# Design review: a minibinder against the HalOD1 output domain-containing protein

The target is the HalOD1 output domain-containing protein from an unclassified Halomarina.

Target sequence: MAVRTMEQIGGTDGTNAVAGQATVDWESADPIVDALVDALVEATDSDPAELDPLFEYVDPDALTALFAPQSGVQLPAVTAVRFAYGDYAVVVQQDGDVVVREQ

Starting design, an 86-residue minibinder: SILAEIRRMLAEYPLDITISFPVDVDGTRIFYRLDLSTGELRFRVPPGGNPAVARTAKGQRAAERELRLILEFLRPEIELLLRRAQ

A model of the two together, with the target as the first chain:
């Protein structure tokens, strides 16, 4: 018996391909910044030193704080942040996935 | 409202924040998702739950209360995020 996948007509073919991606390594010294750089290096096919600085587009400490639990608050409610980096859309997810797509 | 205030702050930036949270109403757990850029609050109910509960006045008030608490907590972090973007 074949199981038919759910079809999303019009929306499934129009999504831009992933240009770069990374997973946050929480044991690294600067986990979110390192993952963002890795994903952007892949997406732009650039040396890391040639990337525009991230803080021109987003405050990495504020981004990290949005996902982190704090004393006296229930579990974090933010599940994703999307921001623009030049001509790219960058999505950081609560589970540590970072995905970069051209927009 | 605090939602409207935060959405006004975000309106000039190419930035979106997705918030997800559960609410229990009359024995039904409702899972909400909000993208701040659109302000569209969407929900789903697990199998066996009654989705009509989310549309009652009681369900809407419960969702709004929870969302308000979350946004009050996040507001200073969002403001900090936007300050560097300027």
């Amino acid at each position: 018996m074949a199981v038919r996948t759910m079809e999303q007509i019009g929306g499934t073919d129009g999504t831009n391909a992933v240009a770069g991606q990374a997973t946050v390594d929480w044991e690294s010294a600067d986990p979110i910044v390192d993952a963002l750089v890795d994903a952007l290096v892949e997406a732009t096919d650039s040396d890391p030193a040639e990337l525009d600085p991230l803080f021109e587009y987003v405050d990495p400490d504020a981004l990290t704080a949005l996902f982190a639990p704090q004393s006296g608050v229930q579990l974090p409610a933010v599940t994703a942040v999307r921001f623009a980096y030049g001509d790219y859309a960058v999505v950081v997810q609560q589970d540590g996935d970072v995905v970069v797509r051209e927009q | 409202s605090i939602l409207a205030e935060i959405r006004r702050m975000l309106a000039e930036y190419p930035l979106d924040i997705t918030i997800s949270f559960p609410v229990d109403v009359d024995g039904t757990r409702i899972f909400y998702r909000l993208d701040l850029s659109t302000g569209e609050l969407r929900f789903r109910v697990p199998p066996g739950g009654n989705p009509a509960v989310a549309r009652t006045a009681k369900g809407q008030r419960a969702a709004e209360r929870e969302l308000r608490l979350i946004l009050e907590f996040l507001r200073p972090e969002i403001e900090l995020l936007l300050r560097r973007a300027q």

The complexes described here were modelled, and the judgments about binding were drawn from those models; nothing was measured in a laboratory.

## Strand 1 and the helix beside it

The first mutant carried glycine in place of Leu15, on the binder's strand 1, and arginine in place of Glu66, on its helix 3. Predicted binding was weaker, so the starting design remained the baseline. Leu15 had packed on the target's Phe83, and Gly15 made no lasting contact. Glu66 had hydrogen-bonded to target Gln74, whereas Arg66 only grazed Pro76 and Ala77. The modelled pose also shifted, and Pro14 and Asp16 lost their backbone pairing with target Ala84 and Arg82. Losing the leucine's greasy side chain may have contributed, but the two substitutions were not separated.

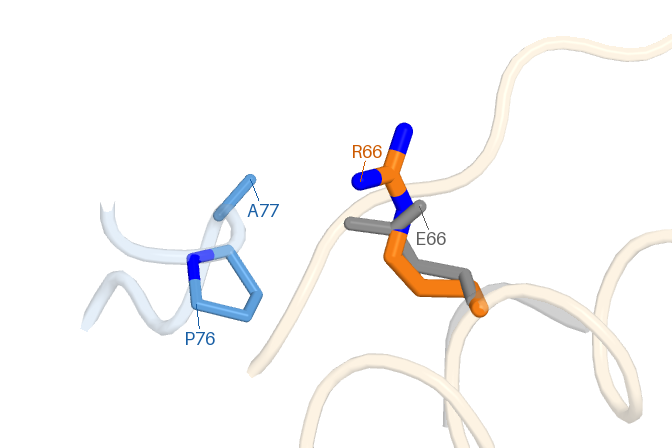
Close-up of arginine in place of Glu66, with the old side chain in gray, the new one in orange and the target's Pro76 and Ala77 in blue. Dashes in these pictures mark polar contacts in a single prediction; some don't hold up in repeat predictions, and the text doesn't count them.

The next mutant combined aspartate in place of Ile19, on strand 1, with tyrosine in place of Arg84, on helix 3. The predicted effect was strongly negative, and the baseline stood. Ile19 had packed on target Ala77, and Arg84 had packed on and formed a salt bridge with target Asp59. The mutant's predicted complex was too uncertain to read new contacts from. A charged aspartate is probably a poor substitute for an oily side chain against Ala77, though the pair leaves the blame unassigned.

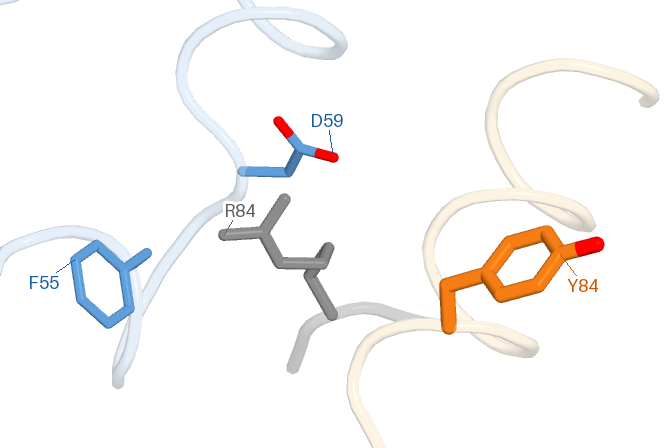
Close-up of tyrosine in place of Arg84, near the target's Phe55 and Asp59.

Glycine in place of Pro14, in the loop just before strand 1, was tested alone. It was predicted to bind more weakly, and the baseline was kept. Pro14 had packed on target Ala84 and paired with it backbone to backbone. Gly14 made only slight contact with Arg82, Phe83 and Ala84, and the pose moved. Glycine has no side chain to cover Ala84, which may explain the loss.

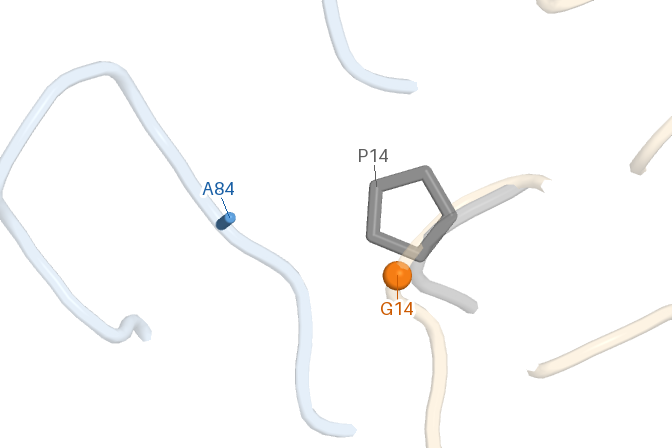
Close-up of glycine in place of Pro14, beside the target's Ala84.

## Asp16 and the lower half of helix 3

Leucine in place of Asp16, on strand 1, was paired with arginine in place of Glu77, on helix 3. Predicted binding was essentially unchanged, and the baseline was not replaced. Residue 16 kept its backbone pairing with target Arg82, and the leucine added packing on that residue. Glu77 had packed on target Ala65 and Leu66; Arg77 instead hydrogen-bonded to Gln70. Elsewhere, the Pro14 pairing with Ala84 and the packing of Leu15 on Phe83 and Thr18 on Ala80 disappeared. Gains and losses may simply have offset one another.

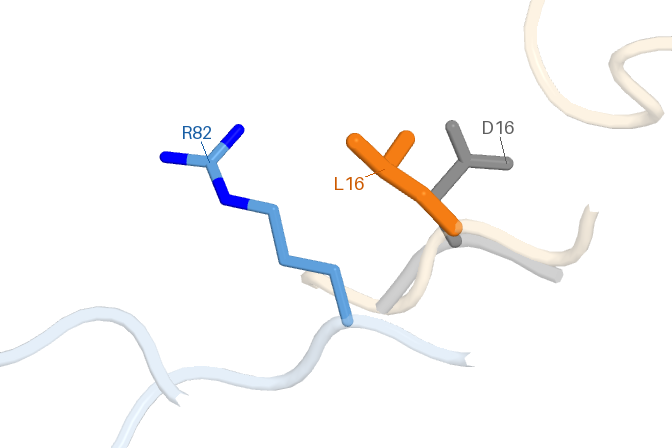
Close-up of leucine in place of Asp16, beside the target's Arg82.

Another mutant had glutamate in place of Asp16 and alanine in place of Leu80, on helix 3. This brought a predicted loss, leaving the baseline as it was. Glu16 retained the backbone pairing with target Arg82 and added packing and a salt bridge. Leu80, however, had packed on target Ala62, and Ala80 made only faint contact with Asp59 and Ala62. The Pro14 pairing with Ala84 was also lost, and the binder's Arg42 now lay near the target's like-charged Arg4. The smaller side chain at position 80 may have cost more than the new salt bridge returned, but the substitutions were tested together.

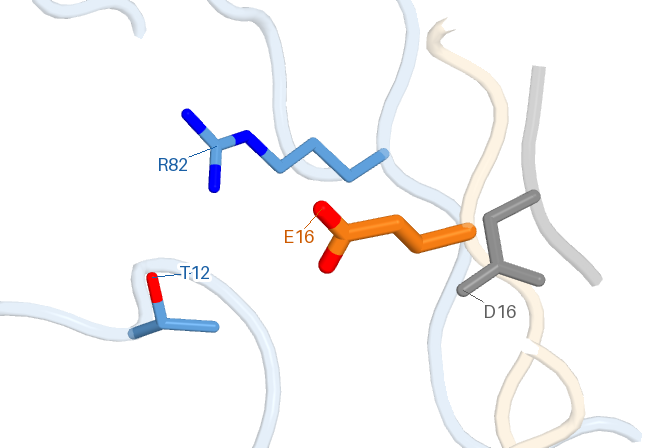
Close-up of glutamate in place of Asp16, with the target's Arg82 and Thr12.

## The middle of strand 1, with Leu69 and Arg84

Isoleucine in place of Thr18 and alanine in place of Ser20, both on strand 1, made up the next mutant. Its predicted binding was reduced, and the baseline carried on. Backbone pairing with the target survived at both positions. What went missing was a further hydrogen bond between the backbone of Thr18 and target Thr79, along with the one between Ser20 and Thr79. The new side chains packed on Thr79 instead, and Ile18 kept its packing on Ala80. Nonpolar contact may be a poor exchange for hydrogen bonding here, although the two changes cannot be told apart.

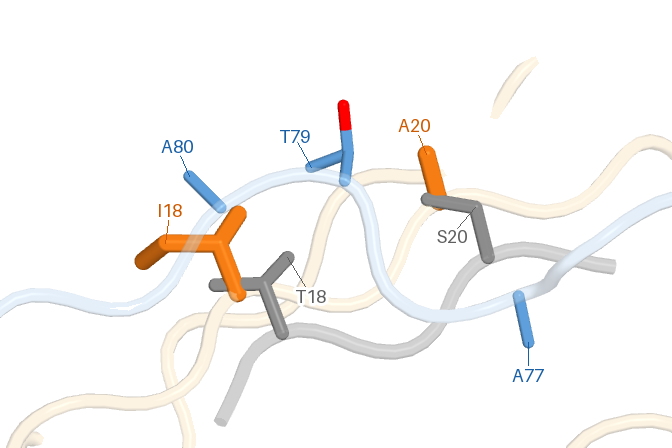
Close-up of isoleucine in place of Thr18 and alanine in place of Ser20, near the target's Ala77, Thr79 and Ala80.

Valine in place of Thr18 was then tried by itself. The predicted effect was again negative, and the baseline stayed. Val18 preserved the strand pairing with target Thr79 and Ala80 and the packing on Ala80, but not the additional backbone hydrogen bond to Thr79. That absence is a plausible reason for the loss. A new salt bridge between the binder's Asp16 and target Arg82, and packing of Phe43 on target Val3, did not make up for it.

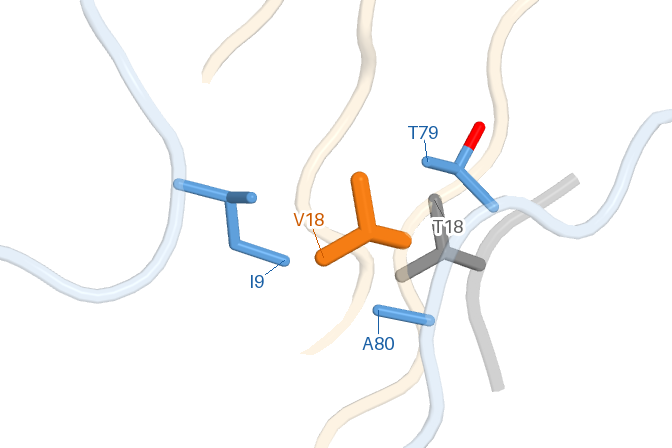
Close-up of valine in place of Thr18, near the target's Thr79 and Ala80.

Histidine in place of Leu69, on helix 3, left predicted binding about where it was, so the baseline did not change. Neither side chain made a steady contact with the target. The position's distance from the interface probably accounts for its indifference.

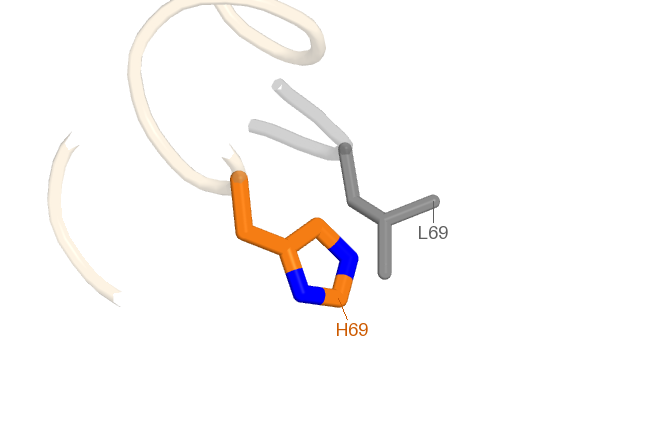
Close-up of histidine in place of Leu69, with no target residue near enough to be drawn.

Tryptophan in place of Thr18 was combined with histidine in place of Arg84. No clear predicted change followed, and the baseline was retained. Trp18 kept all of the threonine's hydrogen bonds and its packing on target Ala80, and its larger side chain also reached Arg82. His84 packed on Phe55 and Asp59 but lost the arginine's salt bridge with Asp59. Asp16 gained a salt bridge with Arg82, while Ser20 lost its hydrogen bond to Thr79. The mixed changes are consistent with an even result.

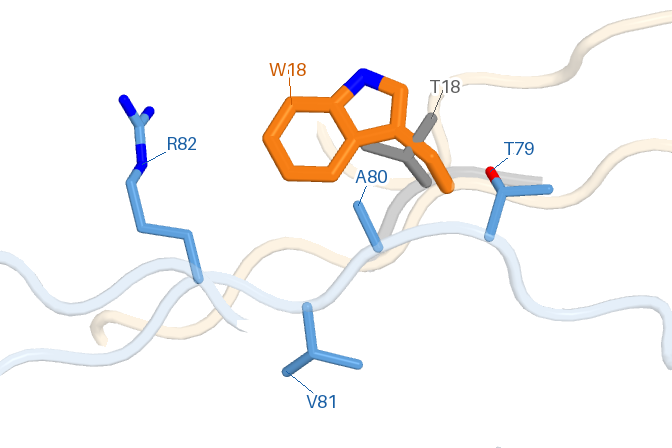
Close-up of tryptophan in place of Thr18, near the target's Thr79, Ala80, Val81 and Arg82.

Valine in place of Ile17, on strand 1, came with asparagine in place of Arg84. The mutant was predicted to bind more weakly, and the baseline was unaltered. Ile17 had packed on target Val78 and Val81, but the shorter Val17 kept only Val78. Asn84 still packed on Asp59 and formed a hydrogen bond with it, though without the arginine's charge there was no salt bridge. Reduced hydrophobic reach at position 17 is one possible cause, but this pair does not isolate it.

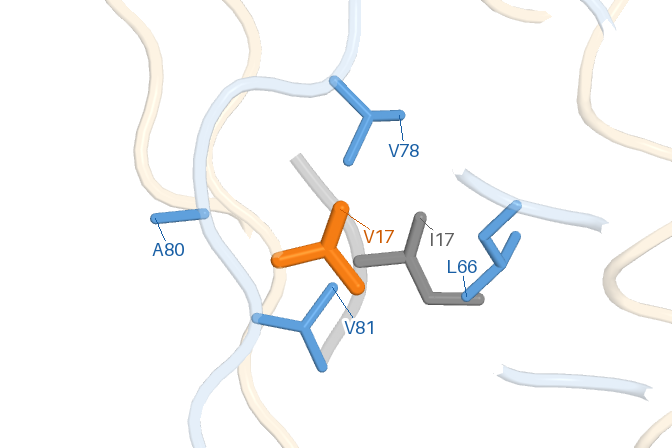
Close-up of valine in place of Ile17, near the target's Val78 and Val81.

## Positions 73 and 77 on helix 3

Glutamine in place of Phe73 and histidine in place of Glu77 were introduced together on helix 3. Predicted binding was improved, and this mutant became the new baseline. Phe73 had packed on target Gln70 and Val73. Gln73 packed on Gln70 and Ser71, and its side chain hydrogen-bonded to the backbone of Ser71. His77 packed on Ala65 and Leu66, just as Glu77 had. A polar side chain may suit the polar surroundings of position 73, but the gain belongs to the pair.

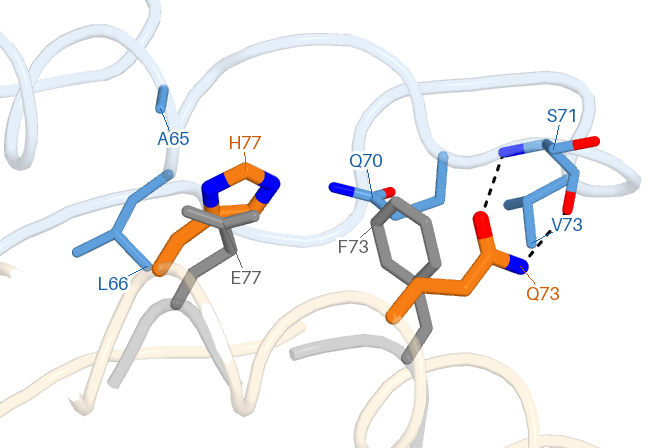
Close-up of glutamine in place of Phe73 and histidine in place of Glu77, near the target's Ala65, Leu66, Gln70 and Ser71.

## Leu15 and Arg84 revisited

Against that new baseline, serine replaced Leu15 on strand 1 and serine replaced Arg33 on strand 2. The result was a predicted loss, and the baseline with Gln73 and His77 was kept. Ser15 lost the leucine's packing on target Phe83, while Arg33 had offered only a faint contact with target Met6. The pose shifted once more, breaking the backbone pairing of Pro14 with Ala84 and of Asp16 with Arg82. Thr18 now paired with Arg82, and new packing by Asp16 on Ala84 and Ile19 on Val78 was not enough. Serine is small and polar, probably a poor match for Phe83, although Arg33 changed as well.

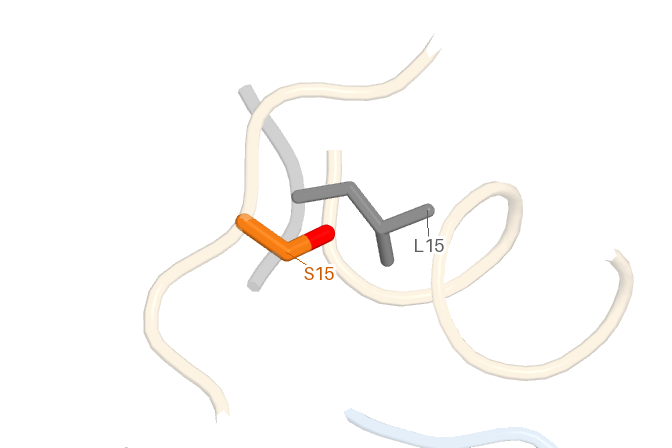
Close-up of serine in place of Leu15, with no target residue near enough to be drawn.

Alanine in place of Arg84 was tested alone. Predicted binding was unchanged, and the baseline continued. In the current baseline's model, Arg84 packed on target Asp59 without the earlier salt bridge, and Ala84 packed there too. The arginine's charge therefore seems to have contributed little in this setting.

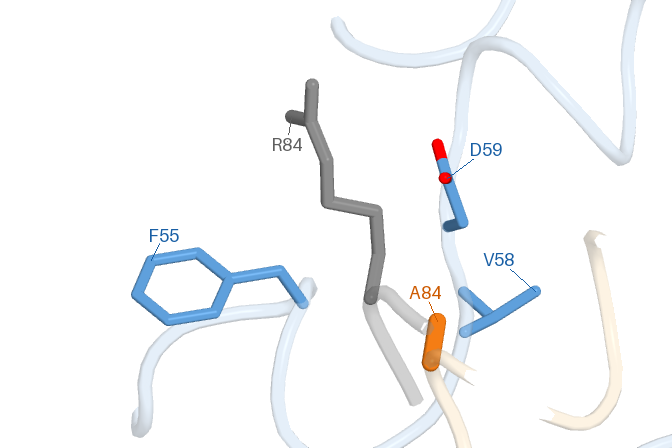
Close-up of alanine in place of Arg84, near the target's Phe55, Val58 and Asp59.

## Ser20 and its neighbours on strand 1

Proline in place of Ser20 was the next single substitution. It was predicted to bind much more weakly, and the baseline was retained. Ser20 had paired backbone to backbone with target Ala77; the mutant gave no pose reliable enough to compare. Proline lacks a backbone N–H and is a poor fit for most strands, which probably upset this edge of the interface.

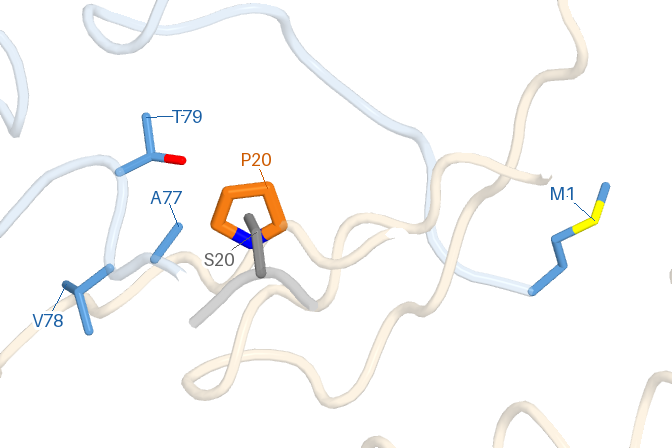
Close-up of proline in place of Ser20, near the target's Ala77, Val78 and Thr79.

Asparagine in place of the same Ser20 was also tried alone. The predicted effect was positive, and the mutant became the baseline, now with Asn20, Gln73 and His77. Asn20 kept the backbone pairing with target Ala77 and added both a hydrogen bond to Thr79 and packing on it. A longer polar side chain appears to suit this spot.

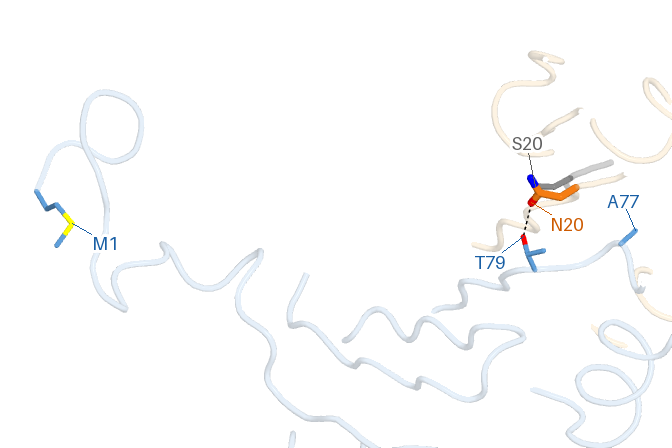
Close-up of asparagine in place of Ser20, near the target's Ala77 and Thr79.

Valine then took the place of both Thr18 and Ile19. Predicted binding was weaker, and the baseline with Asn20 remained. Val18 again lacked the additional backbone hydrogen bond to target Thr79, while keeping its strand pairing and its packing on Ala80. Val19 still packed on Ala77, and Asp16 gained packing on Arg82. The missing hydrogen bond at position 18 may be responsible, as it could have been when valine was tested there alone; the effect of Val19 is unresolved.

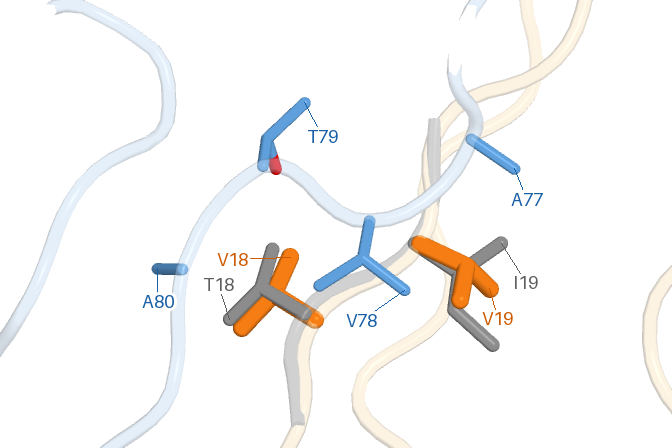
Close-up of valine in place of Thr18 and of Ile19, near the target's Ala77, Val78, Thr79 and Ala80.

## Pro14 and Leu74

Glycine in place of Pro14 returned, this time with isoleucine in place of Leu74 on helix 3. The mutant showed a predicted loss and did not displace the baseline. Gly14 again gave up the packing and backbone pairing with target Ala84. Ile74 kept its packing on Gln70 and Val78 but lost Leu66, and Arg84 lost a hydrogen bond to the backbone of Phe55. Poorer cover of Ala84 is a likely factor, since glycine had also been unfavorable alone; the isoleucine's share is unknown.

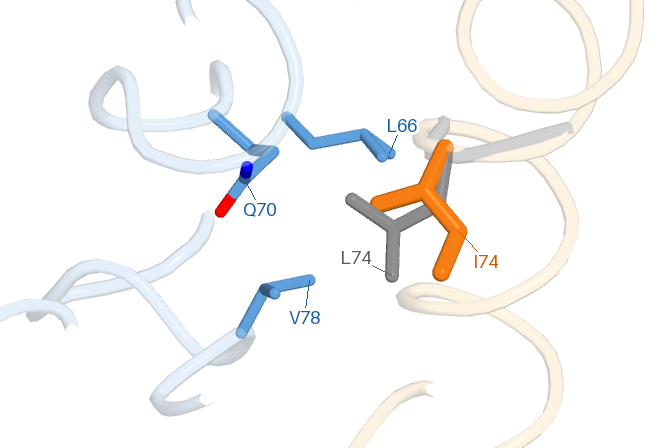
Close-up of isoleucine in place of Leu74, near the target's Leu66, Gln70 and Val78.

Alanine in place of Pro14 was examined without a partner. Its predicted binding was reduced, and the baseline held. Like glycine, Ala14 only brushed target Arg82, Phe83 and Ala84, losing both the packing and the pairing with Ala84. New packing of the binder's Phe43 on target Met6 did not compensate. Alanine's smaller side chain may not cover Ala84 well enough.

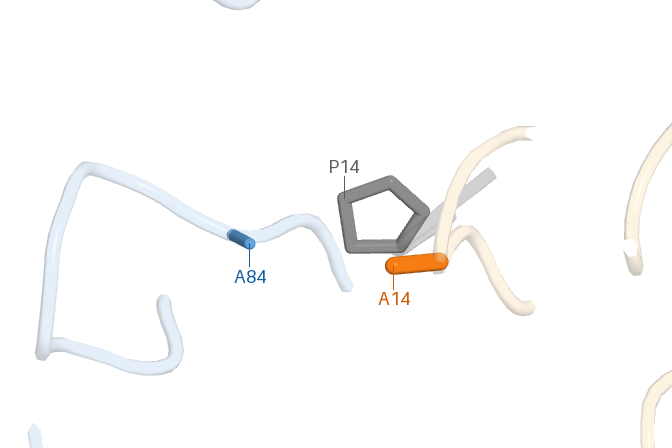
Close-up of alanine in place of Pro14, beside the target's Ala84.

## The overall best design

The best design by prediction was the baseline with Asn20, Gln73 and His77, predicted to bind more tightly than the starting design.

Final sequence: SILAEIRRMLAEYPLDITINFPVDVDGTRIFYRLDLSTGELRFRVPPGGNPAVARTAKGQRAAERELRLILEQLRPHIELLLRRAQ

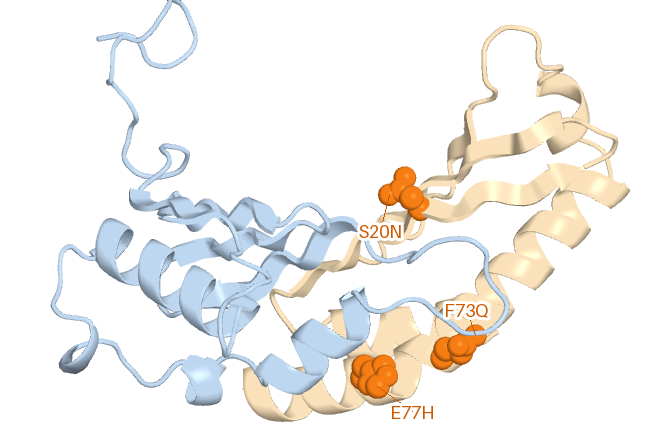
The whole final complex, with the target in pale blue, the binder in pale orange and the side chains that differ from the start as orange spheres.

## What this target wants from a binder

The predictions favor a strand that pairs with the target's stretch from Ala77 to Ala84, backed by a helix that packs beside it. At position 14, proline is the choice to keep: glycine and alanine each lowered predicted binding on their own. At position 18, threonine is favored over valine; isoleucine also did poorly, but alongside another change. Tryptophan was tolerated in combination, and it kept the backbone hydrogen bond to Thr79 that valine and isoleucine lost.

Position 20 favors a polar side chain that can reach Thr79. Asparagine improved on serine, while proline should be avoided. On the helix, glutamine at 73 with histidine at 77 is worth keeping as a pair, since neither was tested alone.

Hydrophobic side chains look advisable at positions 15, 17, 19 and 80, facing Phe83, Val78, Ala77 and Ala62. That advice is less certain, because every substitution there came with another. Glycine or serine at 15, aspartate at 19 and alanine at 80 are best avoided until tested alone. Position 84 appears more forgiving, as alanine matched arginine, and position 69 seems free to vary.